# Recognition of a DUF1508 protein by an antibody Fv

The surface covered by the binder centred on a helix whose aromatic and small residues lay between charged ends, with a polar strand and loop beside it. It belonged to a DUF1508 domain-containing protein from Cyanobacteriota. All structures and binding outcomes described here were computed, and none was measured.

Target sequence: MFIIEGLTDNGWSFEARHDSRDNAFWHARAKSDATGRTFRLISQDQQMVCLLTSKGSDCWGMESDLVA

Starting Fv: VH: QVQLVQSGAEVKKPGSSVKVSCKASGYTFTTSYISWVRQAPGQGLEYLGIISANSGTTNYNEKFKGRVTITADKSTSTAYMELSSLRSEDTAVYYCARFEYDTESGYFTGNVWGQGTMVTVSS VL: DVVMTQSPLSLPVTLGQPASISCRSSQSLLDDDGNSSLYWFQQRPGQSPRRLIYEASNRDSGVPDRFSGSGSGTDFTLKISRVEAEDVGVYYCMQRKEMPRTFGQGTKLEIK

The prefixes H: and L: mark the binder's heavy and light chains, and target residues have no prefix. Numbering is sequential along each chain.

Initially, the heavy chain covered the helix from F25 to D33. The light chain met the polar stretch from R17 to N23, where L:R96 and L:R101 formed salt bridges with D22.

## 1. Positions H:54 and H:109

The first mutant combined N to K at position H:54 with T to S at position H:109. In CDR-H2, H:N54 had packed against D33 and hydrogen-bonded to it, while H:T109 in CDR-H3 had no steady target contact.

The modelled interaction got stronger, and this mutant became the incumbent, the base for further mutations. H:K54 lay against D33, and H:S109 stayed off the target. A positive charge beside the aspartate may have helped, although neither mutation was tested alone.

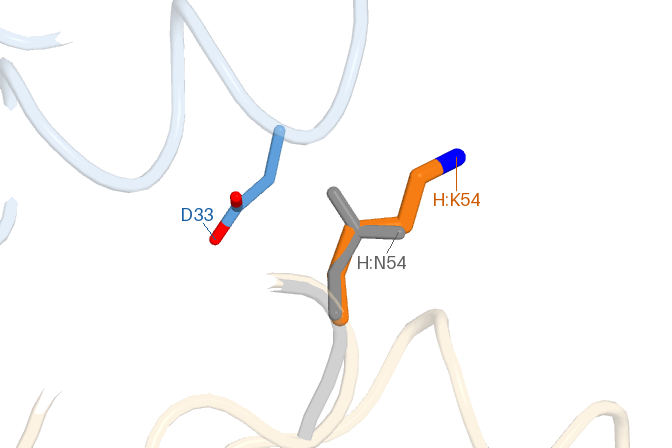
N to K at position H:54 beside D33, with the old side chain gray, the new one orange and target residues blue. In every panel, a dashed line is a polar contact in that particular model; the text goes by what most predictions agree on, which may be fewer bonds.

## 2. Position H:106

G to P at position H:106 replaced a CDR-H3 glycine that grazed H27.

The mutant underperformed badly in silico and was set aside. It could not be placed reliably on the target, perhaps because proline forbade a loop conformation that glycine allowed.

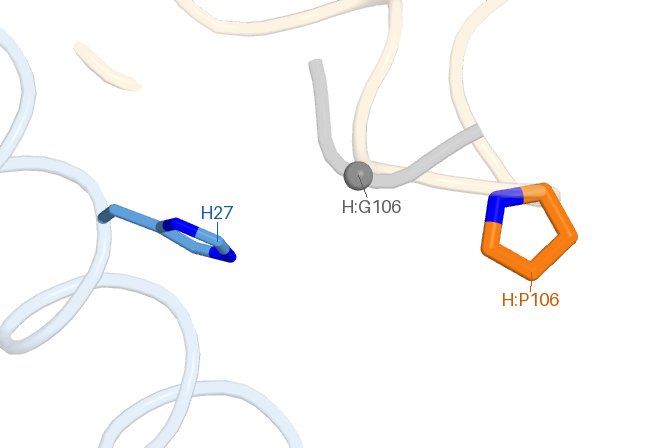
G to P at position H:106 near H27, overlaid on the earlier pose.

## 3. Positions H:100 and H:110

E to L at position H:100 accompanied G to I at position H:110. Neither original CDR-H3 residue consistently touched the target.

Predicted binding was far weaker, and both mutations were dropped. No dependable pose emerged. Direct contacts offered no explanation, though either hydrophobic replacement might have reshaped the loop's base.

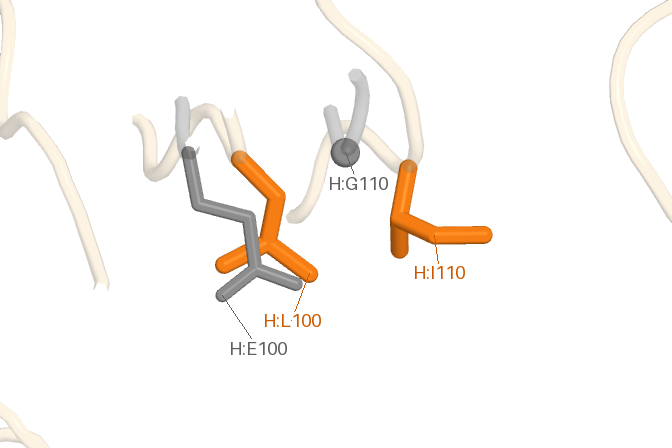
E to L at position H:100 and G to I at position H:110.

## 4. Positions H:103 and H:106

T to L at position H:103 was paired with G to P at position H:106. The threonine lacked a steady target partner, and the glycine skimmed H27.

This mutant was expected to be a much weaker binder than the incumbent, and its placement was uncertain. The proline had done similar harm alone, so the result said little about leucine.

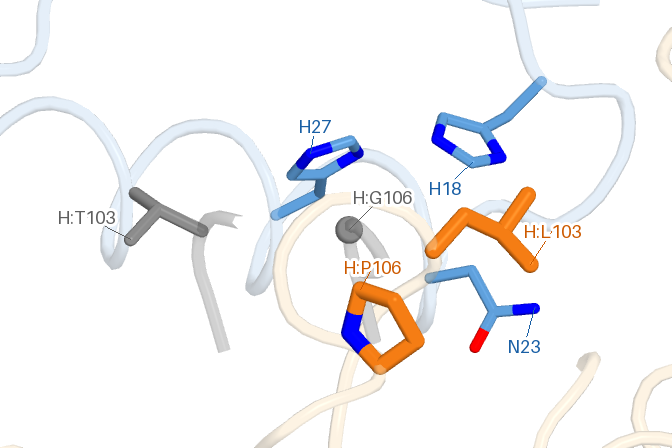
T to L at position H:103 and G to P at position H:106, overlaid on the earlier pose with H18, N23 and H27.

## 5. Position L:98

E to R at position L:98 reversed the charge of a CDR-L3 residue in marginal contact with R21.

The modelled interaction got weaker, so glutamate stayed. L:R98 found no steady partner. L:D31 lost its hydrogen bonds to H18 and N23, although L:D32 gained a backbone hydrogen bond to D19. Repulsion from R21 may have shifted the light chain.

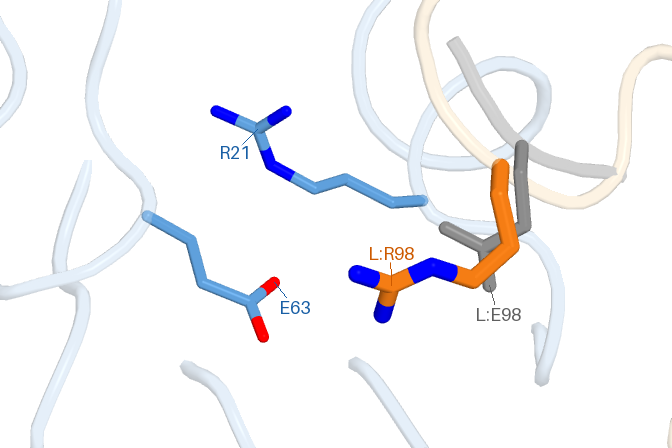
E to R at position L:98, with R21 and E63.

## 6. Position H:103

T to L at position H:103 was now made alone, replacing a threonine with no lasting target contact.

The mutant was predicted to bind far more tightly and became the incumbent. H:L103 packed against A30 and A34, and its backbone hydrogen-bonded to H27 and K31. Nearby, H:Y101 gained contact with W26 as H:F108 lost it. The small alanines probably left room for leucine to settle against the helix, bringing the loop's backbone within bonding distance. Proline had evidently masked this benefit in mutant 4.

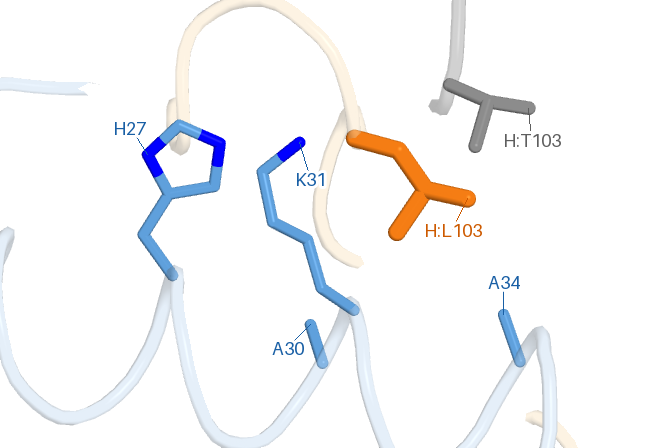
T to L at position H:103, with H27, A30, K31 and A34.

## 7. Position H:107

Y to H at position H:107 altered a CDR-H3 residue without a regular target partner.

The computed interaction weakened sharply, and tyrosine was retained. Histidine also stayed off the target, but H:Y101 left W26, and H:L103 lost its backbone bond to H27 while gaining contact with T35. The tyrosine may have supported the loop from within.

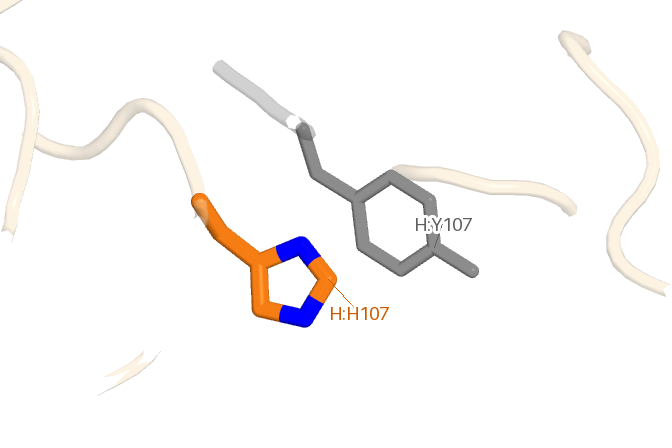
Y to H at position H:107.

## 8. Positions H:103 and L:96

L to D at position H:103 came with R to L at position L:96. H:L103 had covered A30 and A34, while L:R96 had paired with D22 and hydrogen-bonded to S20 and N23.

In silico, the mutant fell far short of the incumbent and had no reliable pose. A charge facing the alanines and the removal of a salt bridge were both plausible causes.

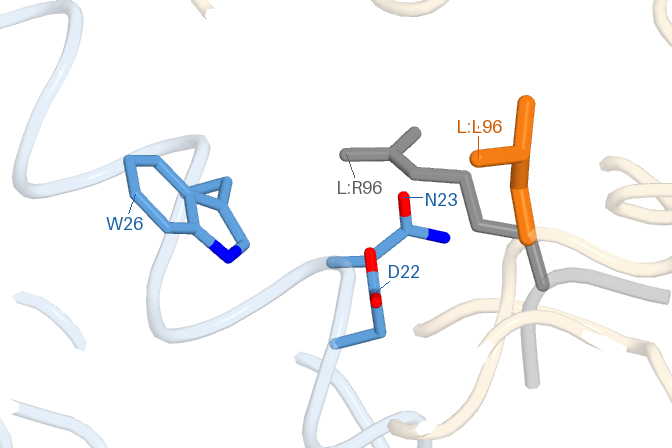
R to L at position L:96, overlaid on the earlier pose with D22, N23 and W26.

## 9. Position L:97

K to E at position L:97 changed a CDR-L3 residue that rested on D19 and S20 and bonded through its backbone to S20 and R21.

Weaker binding was predicted, and lysine stayed. L:E97 preserved the backbone bonds but lost contact with D19, suggesting repulsion between the carboxylates. H:L103 also lost its hold on H27 and A34.

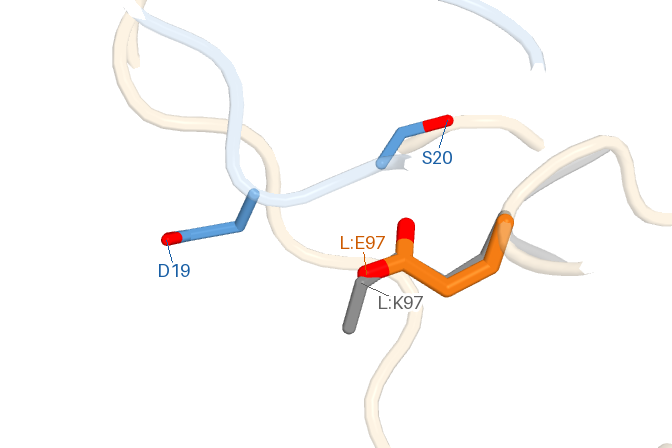
K to E at position L:97, with D19 and S20.

## 10. Positions H:33 and L:32

This mutant joined Y to R at position H:33 with D to R at position L:32. The CDR-H1 tyrosine had packed against W26 and A30 and hydrogen-bonded to D33. The CDR-L1 aspartate had formed a salt bridge with R17.

The pair greatly underperformed in silico and was discarded. No convincing complex emerged. Lost aromatic packing or a positive charge facing R17 could have been responsible.

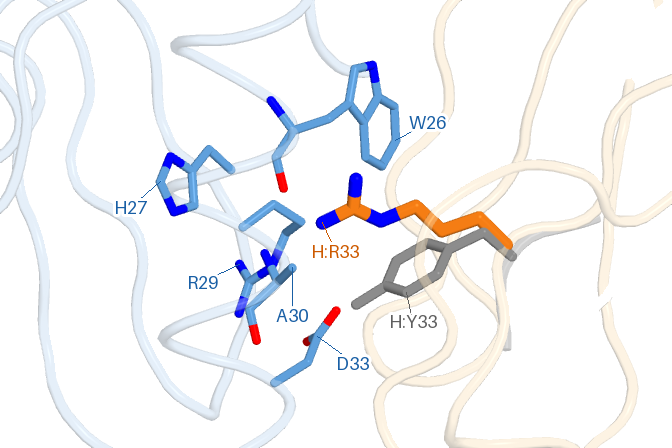
Y to R at position H:33, overlaid on the earlier pose with W26, A30 and D33.

## 11. Positions H:57 and H:101

T to S at position H:57 was combined with Y to W at position H:101. In CDR-H2, H:T57 had nestled against F25, R29 and S57, hydrogen-bonding to the last. H:Y101 had lain against W26 and A30.

A much weaker binder was expected, so the incumbent stood. The pose was unresolved. Serine lacks threonine's methyl group and tryptophan adds bulk, and either might have spoiled the fit.

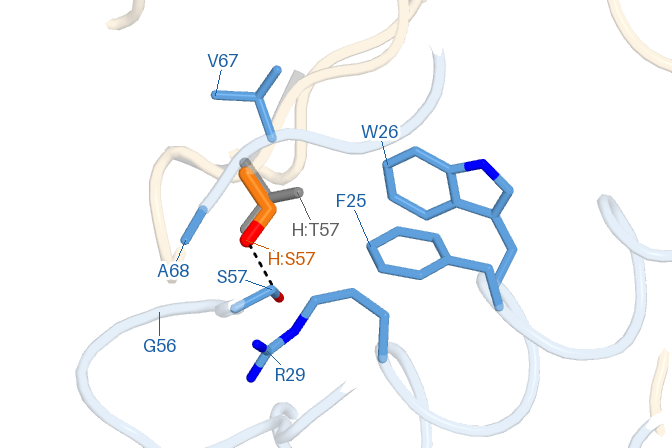
T to S at position H:57, with F25, W26, R29 and S57.

## 12. Position L:33

D to N at position L:33 neutralized a CDR-L1 residue with no persistent target contact.

The mutant was predicted to bind more weakly and was not kept. Asparagine likewise found no partner, while CDR-H3 contacts shifted and H:L103 lost its bond to H27. Local contacts did not explain the result.

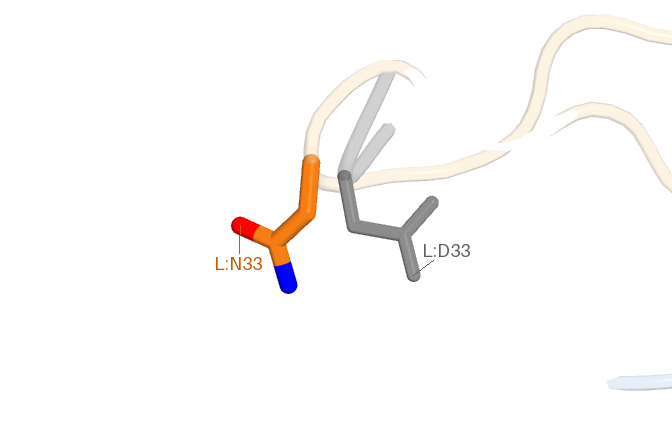
D to N at position L:33.

## 13. Position H:57

T to A at position H:57 shortened the side chain that met F25, R29 and S57.

The modelled interaction got far weaker, leaving the incumbent in place. No trustworthy pose was found. This single mutation suggested that threonine's hydroxyl, its branched shape or both mattered here.

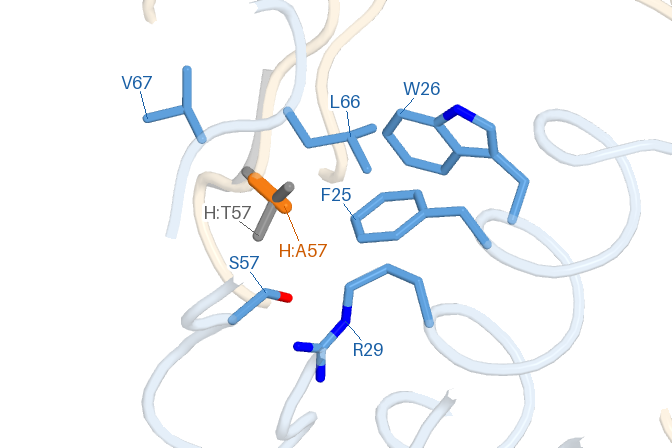
T to A at position H:57, with F25, W26, R29 and S57.

## 14. Positions H:57 and L:37

T to I at position H:57 accompanied S to R at position L:37. The threonine had hydrogen-bonded to S57 beside F25 and R29, while the CDR-L1 serine only brushed N23.

Predicted binding fell steeply, and neither mutation was kept. H:I57 touched R29, G56 and S57 but lost F25 and the hydrogen bond. L:R37 merely grazed S20 and N23. The result fitted a need for threonine's particular size and polarity, though the arginine may have contributed.

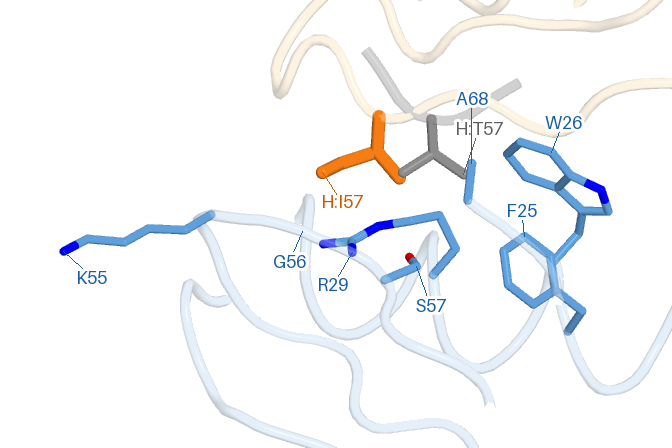
T to I at position H:57, with F25, R29, G56 and S57.

## 15. Position H:101

Y to V at position H:101 removed the ring that lay against W26 and A30.

Predicted binding was essentially unchanged, and the incumbent kept its tyrosine. H:V101 still touched A30, while H:F108 gained contact with W26, possibly compensating for the missing ring.

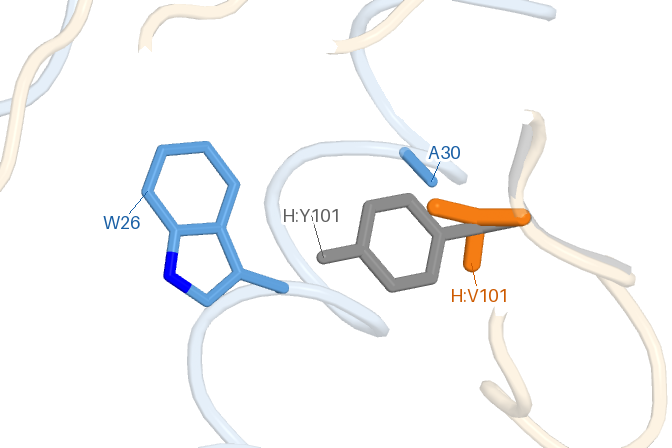
Y to V at position H:101, with W26 and A30.

## 16. Positions L:31 and L:96

D to S at position L:31 was paired with R to S at position L:96. L:D31 had hydrogen-bonded to H18, N23 and the backbone of D19 and S20. L:R96 had engaged S20, D22 and N23.

The mutant underperformed by a wide margin in silico and was dropped. Both serines made only glancing contacts, and L:D32 lost its salt bridge to R17. Short, neutral side chains apparently could not sustain this polar network, although their separate effects were unknown.

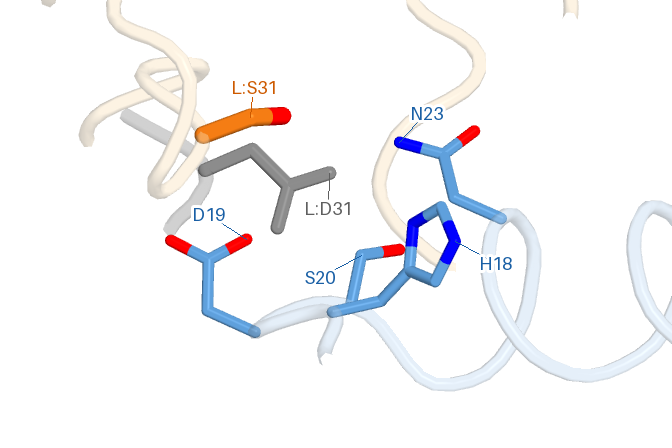
D to S at position L:31, with H18, D19, S20 and N23.

## 17. Position H:104

E to R at position H:104 reversed the charge of a CDR-H3 residue that lightly touched H27.

Far weaker binding was predicted, so glutamate remained. H:R104 had no steady partner, and H:L103 lost its contacts with H27 and A34. The new charge or bulk may have unseated the neighbouring leucine.

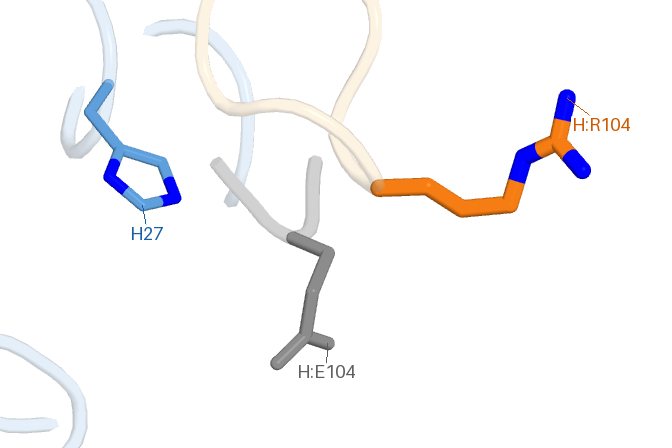
E to R at position H:104, with H27.

## The final design and the target's preferences

Mutant 6 was the best overall and was expected to be a far stronger binder than the starting Fv. It carried N to K at position H:54, T to L at position H:103 and T to S at position H:109. Its interface was predicted with moderate confidence.

Final Fv: VH: QVQLVQSGAEVKKPGSSVKVSCKASGYTFTTSYISWVRQAPGQGLEYLGIISAKSGTTNYNEKFKGRVTITADKSTSTAYMELSSLRSEDTAVYYCARFEYDLESGYFSGNVWGQGTMVTVSS VL: DVVMTQSPLSLPVTLGQPASISCRSSQSLLDDDGNSSLYWFQQRPGQSPRRLIYEASNRDSGVPDRFSGSGSGTDFTLKISRVEAEDVGVYYCMQRKEMPRTFGQGTKLEIK

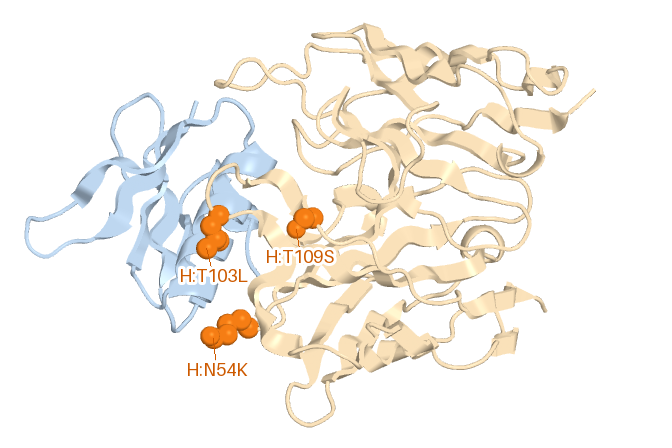
The final complex, with the target pale blue, the binder pale orange and side chains that differ from the start as orange spheres.

Along the helix, the predictions favored leucine at H:103 over A30 and A34, and threonine at H:57 for packing and hydrogen bonding near F25 and S57. H:101 accepted either tyrosine or valine. Paired mutations gave less direct support for tyrosine at H:33 against W26 and lysine at H:54 beside D33.

Along the polar stretch, they favored hydrogen bonding and complementary charge: glutamate at L:98 near R21 and lysine at L:97 near D19. Paired mutations also pointed to aspartate at L:31 for the target's loop, aspartate at L:32 for R17 and arginine at L:96 for D22.

The predictions disfavored reversing these charges, trimming the polar network or neutralizing L:D33. They also disfavored several CDR-H3 changes at sites with little target contact, notably arginine at H:104, proline at H:106 and histidine at H:107, probably because the original residues kept the loop shaped to the helix.